A binder for this site on the virulence associated protein of Rhodococcus hoagii has to fit helices against a surface of strands and loops. The surface is rich in glycines, which offer only backbone, and it mixes nonpolar side chains with polar and charged ones. The problem is to cover it closely without crowding it or burying a polar group that has no partner.

Target sequence: MSEPGSGNVSASKVGEESNFAVRGVVVSALFYQHLEITVSGGETFDGDGGGLSVPGGGALWGTLFTRDLQRLYDETVSFEFNAAGLFVNVNFFDKDGILLGHVESGAVSTAVGIGGGTGRWHIV

The starting design is a minibinder of 66 residues: MMRIISEGEKLLERKKKRGASNLQMYLFFLRVAYVAILVAKYQGYSDEEIEYIYNELAKIYERVKQ

Predicted structure:
């Protein structure tokens, strides 16, 4: 569990999250995107989505934020992504649409797009 | 151009379904419209066609944000 000392949580601090280094790849076409994100020392997310993007692709690196890494790995079924040139955000959701975690990252490509779809975390 | 509009509609509807606030919906619409314009330019649409795409997405946004 990524939330140690739950009995000591400050009332002024909601949504305490752990953070983990990530690297990955995005590949985009006009209406389809593929995403791979790997947590350092952890699992890899593979996602396929739809949306709007200028064709392209590239590497990304940044930080995953999540309250419960194991729950994120086990329960993620869908994602959304937003790419604005050198910055990429990815949000992960469970079957009920609850946010399980999010990636905030930079990219080495000019990928510009917005989309979402389905995917799973797995051990490589 | 119908594919661009339909993908934009799906994005807006999904964002609303996930509980976006009015401000979040407006900012998200601006981003969807911006990317849609870039995609339309990439596909070689005219300025008139791009304006049509934007206007259709704006109509969808107004309907979805309710």
């Amino acid at each position: 569990m990524s939330e140690p000392g739950s009995g000591n949580v400050s009332a002024s601090k909601v949504g305490e999250e752990s953070n983990f280094a990530v690297r990955g790849v995005v590949v985009s076409a006009l209406f389809y995107q593929h995403l791979e994100i790997t947590v350092s020392g952890g699992e890899t997310f593979d996602g396929d989505g739809g949306g709007l993007s200028v064709p392209g692709g590239g590497a990304l690196w940044g930080t995953l934020f999540t309250r419960d890494l194991q729950r994120l790995y086990d329960e993620t079924v869908s994602f959304e992504f937003n790419a604005a040139g050198l910055f990429v955000n990815v949000n992960f959701f469970d079957k009920d649409g609850i946010l399980l975690g999010h990636v905030e990252s930079g990219a080495v490509s000019t990928a510009v797009g917005i989309g979402g779809g389905t995917g799973r975390w797995h051990i490589v | 151009m119908m594919r661009i509009i339909s993908e934009g509609e799906k994005l807006l509807e999904r964002k609303k379904k996930r509980g976006a606030s009015n401000l979040q919906m407006y900012l998200f619409f601006l981003r969807v419209a911006y990317v849609a314009i870039l995609v339309a330019k990439y596909q070689g649409y005219s300025d008139e066609e791009i304006e049509y795409i934007y206007n259709e997405l704006a109509k969808i946004y107004e309907r979805v944000k309710q």

All structures here are predictions, and every effect on binding is computed from them rather than measured. The binder meets the target with the first two of its three helices. Each candidate is made from, and compared with, the best design so far, and substitutions always refer to the binder.

## Candidate 1: Leu11→Glu

Leu11→Glu looks like a step backward in predicted binding. Leucine, on helix 1, rests against the target's Gly51, Leu52, Ile114 and Gly115, whereas the variant yields no reliable complex. A carboxylate probably finds nothing in this patch to replace its water. Leucine stays.

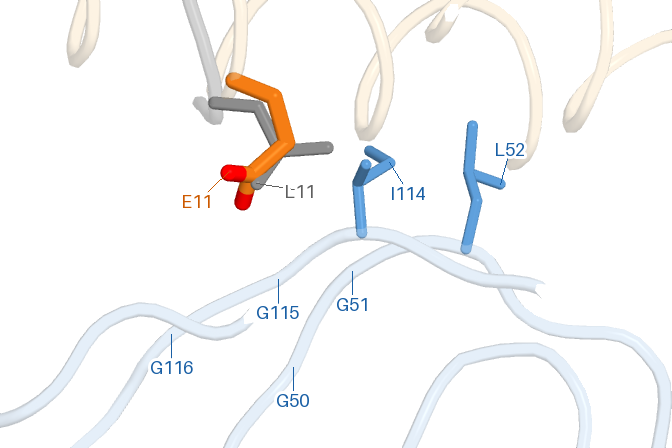
Leu11→Glu near target Gly51, Leu52, Ile114 and Gly115, with the old side chain gray, the new one orange and target residues blue. Here and below, any dashes link polar atoms that lie close in one sampled model; the text follows the consensus of the predictions, so the two can differ.

## Candidate 2: Leu38→Val and Gln66→Asn

Together, Leu38→Val and Gln66→Asn are predicted to help binding. Valine, on helix 2, keeps leucine's contact with target Val112, while terminal position 66 has no lasting contact either way. Binder Glu7, Val35 and Tyr42 gain target Gly51, Val112 and Val54 respectively, although Leu11 leaves Gly51 and Leu52. The shorter side chain may let the helix settle differently, but neither substitution is tested alone. Both are carried forward.

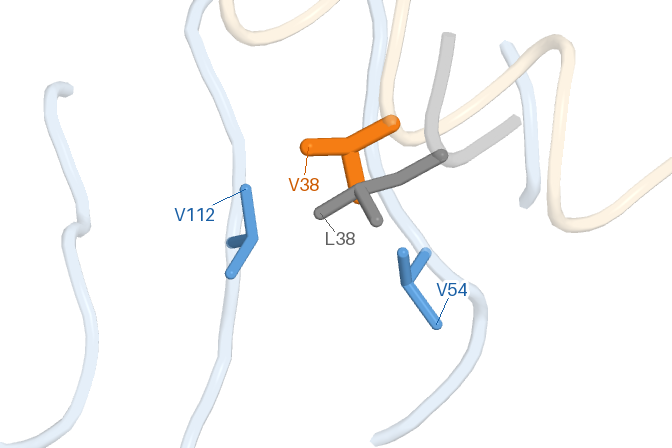
Leu38→Val beside target Val54 and Val112.

## Candidate 3: Arg31→Gln and Tyr42→Ile

For Arg31→Gln with Tyr42→Ile, both on helix 2, the computed verdict is unfavorable. Glutamine packs against target Ile114, which arginine only grazes in this model. Isoleucine keeps target Val54 but loses tyrosine's contact with Pro55, and binder Val38 leaves Val112. Aromatic rings stack well on proline, so the missing ring is a plausible cause. The pair is dropped.

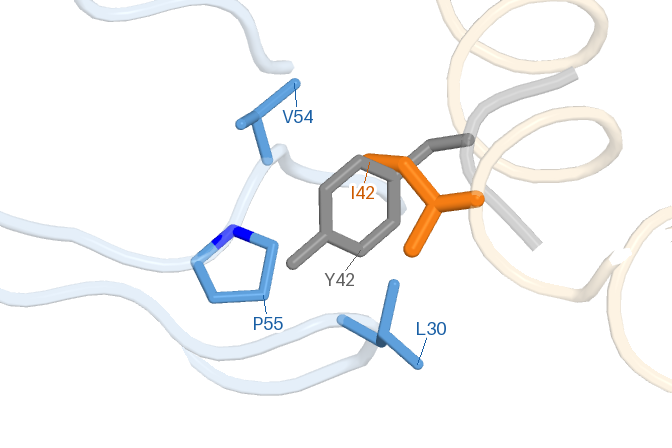
Tyr42→Ile beside target Leu30, Val54 and Pro55.

## Candidate 4: Leu30→Lys

Against the best design so far, Leu30→Lys is expected to win on binding. Neither side chain at this helix 2 position holds a steady contact with the target, so the interface offers no explanation. Lysine may simply suit a position near water. It is kept.

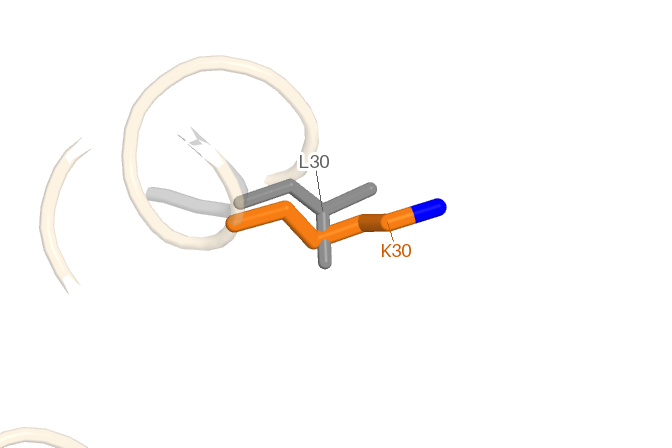
Leu30→Lys, with no target residue close enough to draw.

## Candidate 5: Arg31→Tyr

Modelled alone, Arg31→Tyr is a large downgrade. In the best design so far, arginine hydrogen-bonds to the backbone of target Ala83 and Gly113 and lies against Ile114. Tyrosine retains only the packing. Its rigid, bulky ring may fit poorly so close to the target's backbone, and it is rejected.

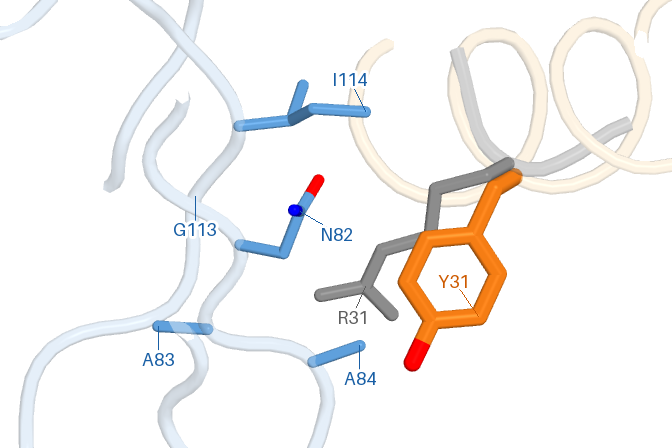
Arg31→Tyr near target Ala83, Gly113 and Ile114.

## Candidate 6: Leu11→Tyr and Lys15→Gly

Leu11→Tyr with Lys15→Gly looks like a long step backward in the prediction. Tyrosine trades target Gly115 for Glu80, Asn82 and Ile114, hydrogen-bonding to Asn82, while glycine gives up lysine's salt bridge to Glu80. Binder Arg31 and Tyr34 gain contacts, but Arg18 loses target Ser78, Phe28 loses Ile114 and Tyr42 loses Leu30. The larger ring, the missing charge and glycine's tendency to loosen helices could each contribute. Neither substitution is kept.

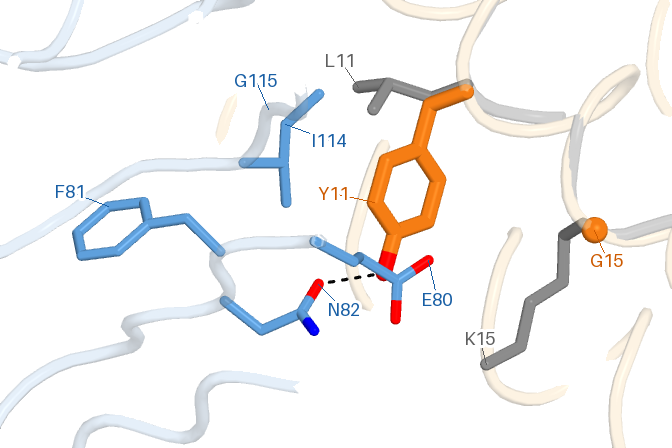
Leu11→Tyr and Lys15→Gly near target Glu80, Asn82 and Ile114, with the old binder laid onto the new pose.

## Candidate 7: Phe28→Met and Tyr42→Asn

Phe28→Met and Tyr42→Asn together are predicted to hurt binding badly. Methionine still meets target Ile114, as phenylalanine does on helix 2. Asparagine reaches only Val54, whereas tyrosine spans target Leu30, Val54 and Pro55. A small amide is probably poor cover for that nonpolar loop surface, though either substitution could drive the loss. Both rings stay.

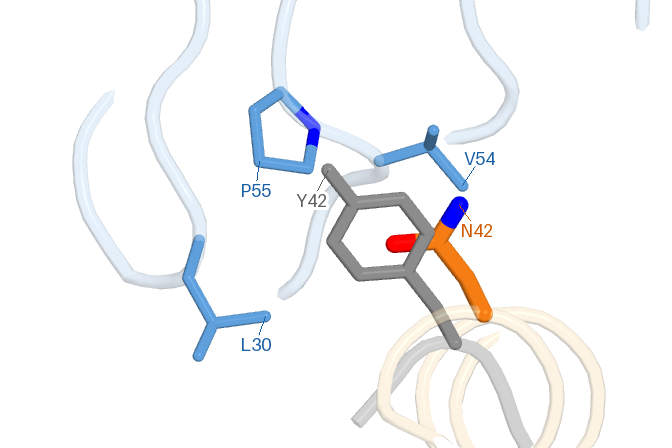
Tyr42→Asn near target Leu30, Val54 and Pro55.

## Candidate 8: Lys30→Leu and Arg31→Ser

The computed call on Lys30→Leu with Arg31→Ser is unfavorable. Serine loses arginine's hydrogen bonds to the target backbone and only brushes Ile114. Binder position 30 remains out of contact, but restoring leucine undoes an earlier gain, so serine cannot be assigned the blame. The pair is discarded.

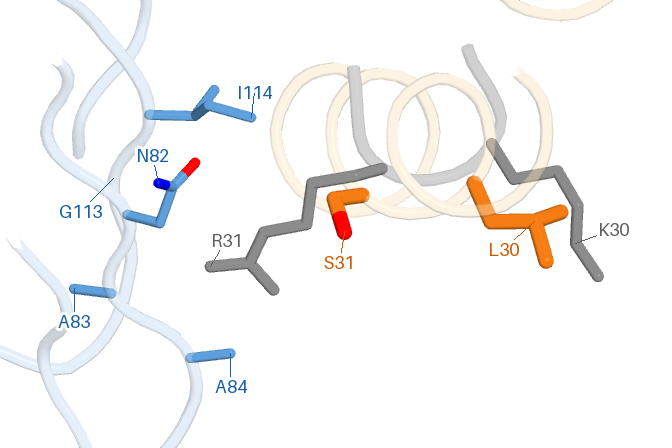
Arg31→Ser and Lys30→Leu, shown with target Ala83, Gly113 and Ile114.

## Candidate 9: Ile4→Leu and Ala36→Gly

Ile4→Leu with Ala36→Gly is expected to lose to the best design so far. On helix 1, isoleucine touches target Phe31 and Leu52, and leucine keeps only Leu52. Position 36 skims Leu52 with either residue. Glycine may destabilize helix 2, but the two effects cannot be separated, and neither substitution is retained.

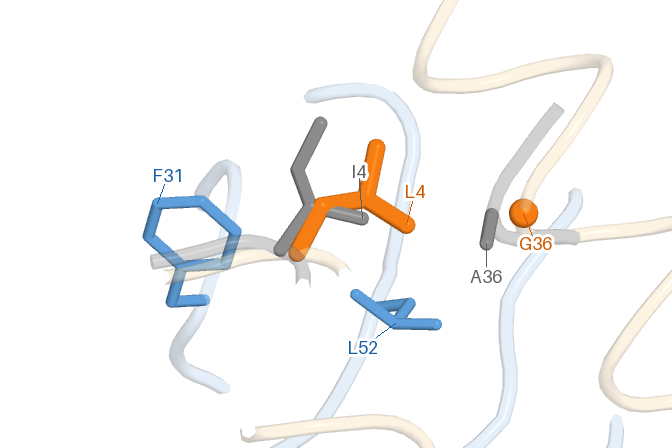
Ile4→Leu and Ala36→Gly near target Phe31 and Leu52.

## Candidate 10: Arg3→Trp

In the model, Arg3→Trp is a severe downgrade. Arginine, near the start of helix 1, lies against target Phe31, and with tryptophan no dependable binding arrangement emerges. A flexible, positively charged side chain may suit that aromatic partner better than a bulky indole does. Arginine stays.

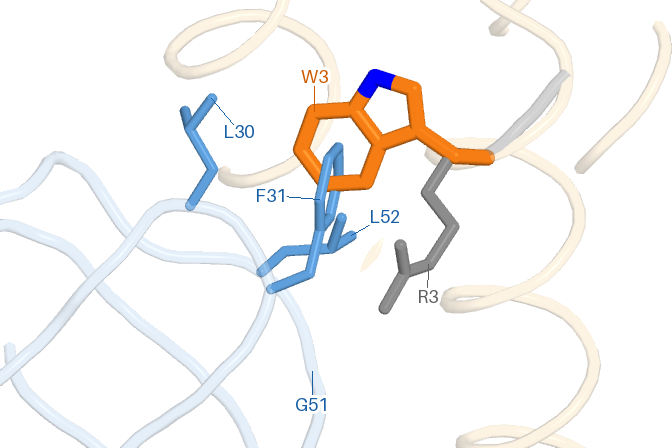
Arg3→Trp near target Phe31 and Leu52, with the variant laid onto the earlier design's pose.

## Candidate 11: Ile60→Thr

Ile60→Thr looks like a wash for predicted binding. The position lies on helix 3, and neither residue has a persistent target contact. Isoleucine is left in place.

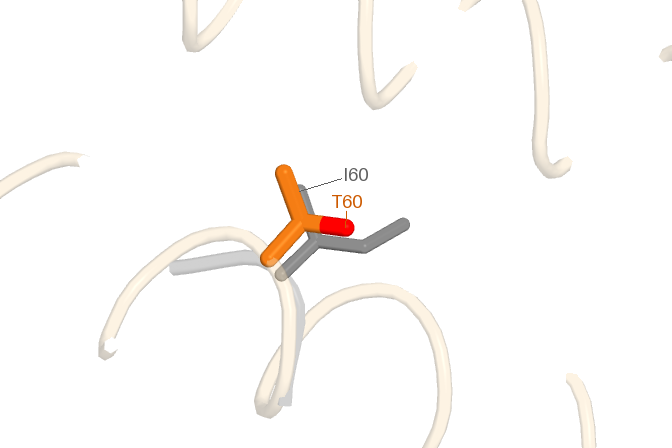
Ile60→Thr, with no target residue near enough to show.

## Candidate 12: Ile4→Thr

Ile4→Thr is predicted to leave binding about the same. Threonine keeps target Leu52 and lets go of Phe31, suggesting that this Phe31 contact is dispensable and does not by itself explain the loss in candidate 9. Threonine is branched like isoleucine and still offers a methyl group. With no gain, isoleucine stays.

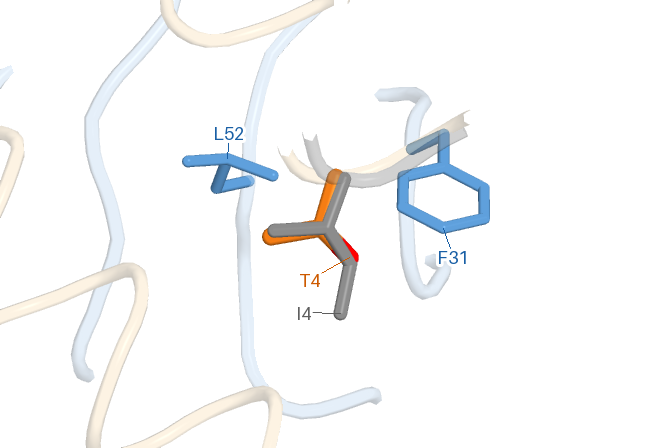
Ile4→Thr beside target Phe31 and Leu52.

## Candidate 13: Arg3→Lys and Phe28→Gln

Arg3→Lys with Phe28→Gln receives an unfavorable prediction. Lysine preserves both the charge and the contact with target Phe31. Glutamine only grazes target Asn82 and Ile114, where phenylalanine packs against Ile114, and binder Arg31 loses Ile114 too. Thinner nonpolar cover there is the likelier cause, although it is not isolated. Both are dropped.

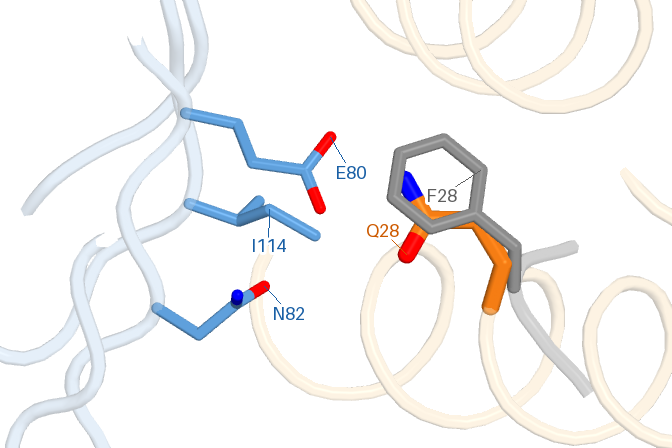
Phe28→Gln near target Glu80, Asn82 and Ile114.

## Candidate 14: Gln43→Thr

Gln43→Thr is expected to tie with the best design so far. At the end of helix 2, glutamine rests on target Leu30, which the shorter threonine scarcely reaches. That contact apparently contributes little, and the design is unchanged.

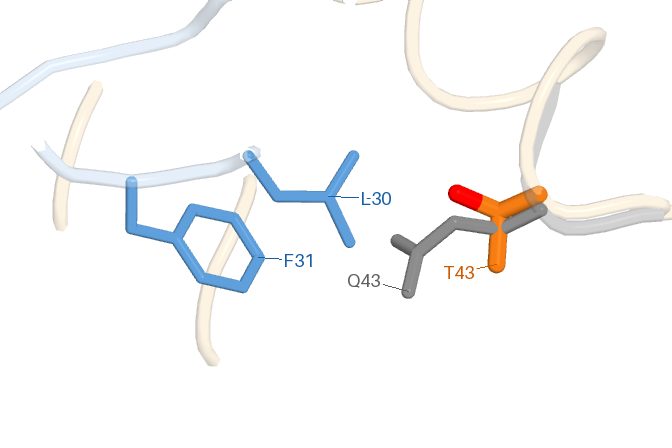
Gln43→Thr near target Leu30 and Phe31.

## Candidate 15: Arg31→Asn and Gln43→Met

Modelled together, Arg31→Asn and Gln43→Met look like an upgrade. Asparagine gives up the hydrogen bonds to target Ala83 and Gly113 and makes only glancing contact with Ile114. Methionine keeps target Leu30 and adds Phe31, partners well suited to its flexible, nonpolar chain. That packing may supply the gain, though neither substitution is tested alone. Arginine's hydrogen bonds are evidently not essential in this setting, and both substitutions are carried forward.

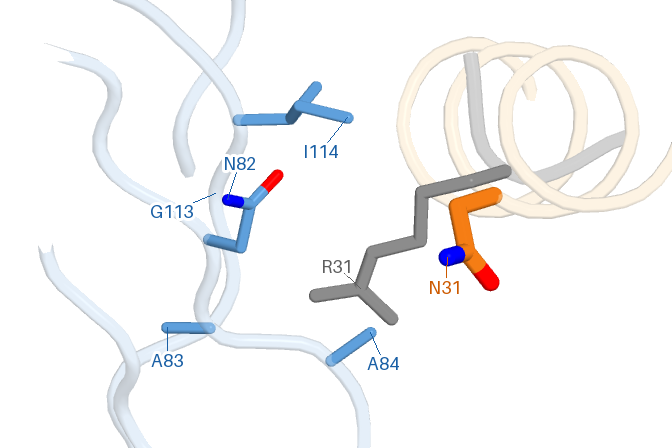
Arg31→Asn near target Ala83, Gly113 and Ile114.

## Candidate 16: Asn31→Tyr and Val38→Ile

Asn31→Tyr with Val38→Ile looks like a major setback in predicted binding. Tyrosine improves on asparagine's light touch, packing against target Ile114 and hydrogen-bonding to the backbone of Ala83 and Gly113. Isoleucine, like valine here, just skims target Val54 and Val112, and binder Arg18 gains a salt bridge to Glu80. These contacts do not explain the loss, but tyrosine's poor showing in candidate 5 suggests that its bulk is unwelcome. The pair is rejected.

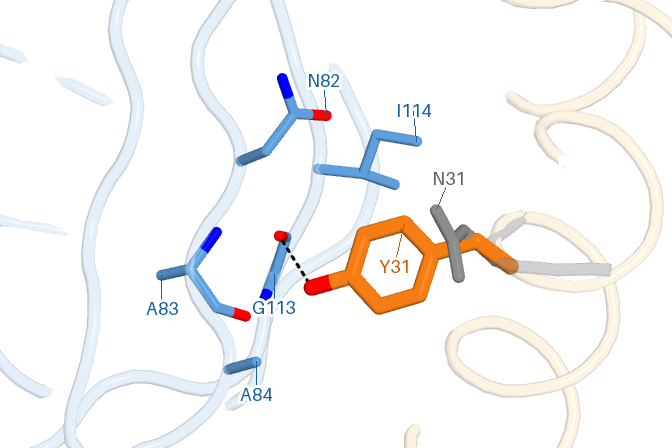
Asn31→Tyr beside target Ala83, Gly113 and Ile114.

## Candidate 17: Arg3→Tyr and Ile4→Trp

Arg3→Tyr and Ile4→Trp together are predicted to harm binding severely. The original residues cover target Phe31 and Leu52, while the variant gives no trustworthy complex. As with tryptophan at position 3, large rings may crowd these target loops. Neither is kept.

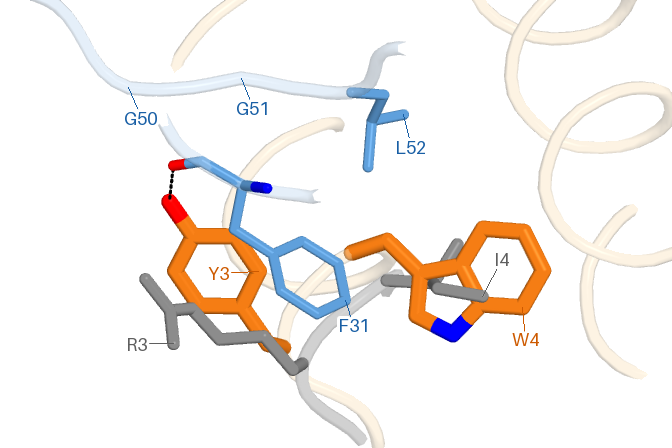
Ile4→Trp and Arg3→Tyr near target Phe31, Gly51 and Leu52.

## Candidate 18: Met2→Gln and Leu27→Asn

The computed verdict on Met2→Gln with Leu27→Asn is favorable. Neither position, on helices 1 and 2 respectively, has a steady target contact before or after, and binder Arg14 even loses a hydrogen bond to the backbone of target Gly116. The contacts leave the gain unexplained, though polar residues may better suit these positions outside the interface. Both are carried forward.

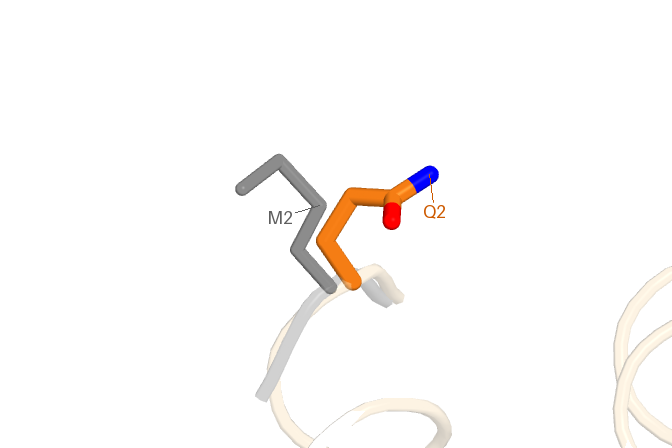
Met2→Gln, with no target residue within drawing range.

## Candidate 19: Phe28→Met

Phe28→Met is expected to lose heavily to the best design so far. Phenylalanine lies across target Glu80 and Ile114. Methionine keeps only Ile114, and binder Arg14 loses its packing against Gly116. Nonpolar character alone appears insufficient without the broad, flat ring, and this substitution could account for much of the loss in candidate 7. Phenylalanine stays.

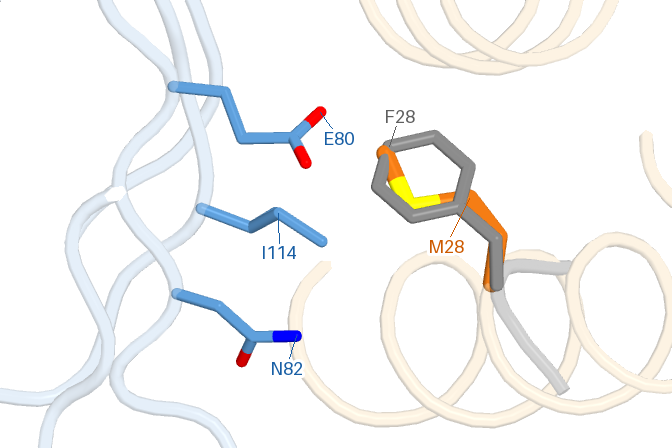
Phe28→Met near target Glu80, Asn82 and Ile114.

## What the target asks of a binder

The best design overall is candidate 18, which has a confidently modelled interface and is predicted to bind far better than the starting design. It carries Met2→Gln, Leu27→Asn, Leu30→Lys, Arg31→Asn, Leu38→Val, Gln43→Met and Gln66→Asn.

Final sequence: MQRIISEGEKLLERKKKRGASNLQMYNFFKNVAYVAIVVAKYMGYSDEEIEYIYNELAKIYERVKN

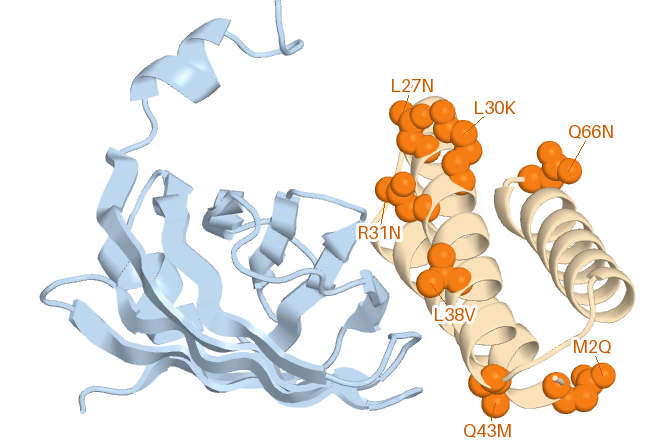
The final complex, with the target pale blue, the binder pale orange and side chains that differ from the start as orange spheres.

The predictions favor a nonpolar center, with binder Leu11 on target Ile114 and Gly115 and the ring of Phe28 across Glu80 and Ile114. Compact valines at binder positions 35, 38 and 39 cover target Leu52 and Val112, although only position 38 is varied. Over the target's loops, the favored designs place Tyr42 on Leu30, Val54 and Pro55, Met43 on Leu30 and Phe31, and Arg3 on Phe31. Position 4 accepts isoleucine or threonine against target Leu52.

Polar contacts complete the modelled interface. Binder Lys15 pairs with target Glu80, Arg18 hydrogen-bonds to Ser78 and Glu7 to the backbone of Gly51, though none is tested alone. Outside the interface, the predictions lean toward polar residues at binder positions 2, 27 and 30.

They disfavor a negative charge at binder position 11, large rings at positions 3 and 31, and loss of the ring at position 28. Removing Tyr42 or putting glycine into a helix also fares poorly, but only ever alongside another substitution.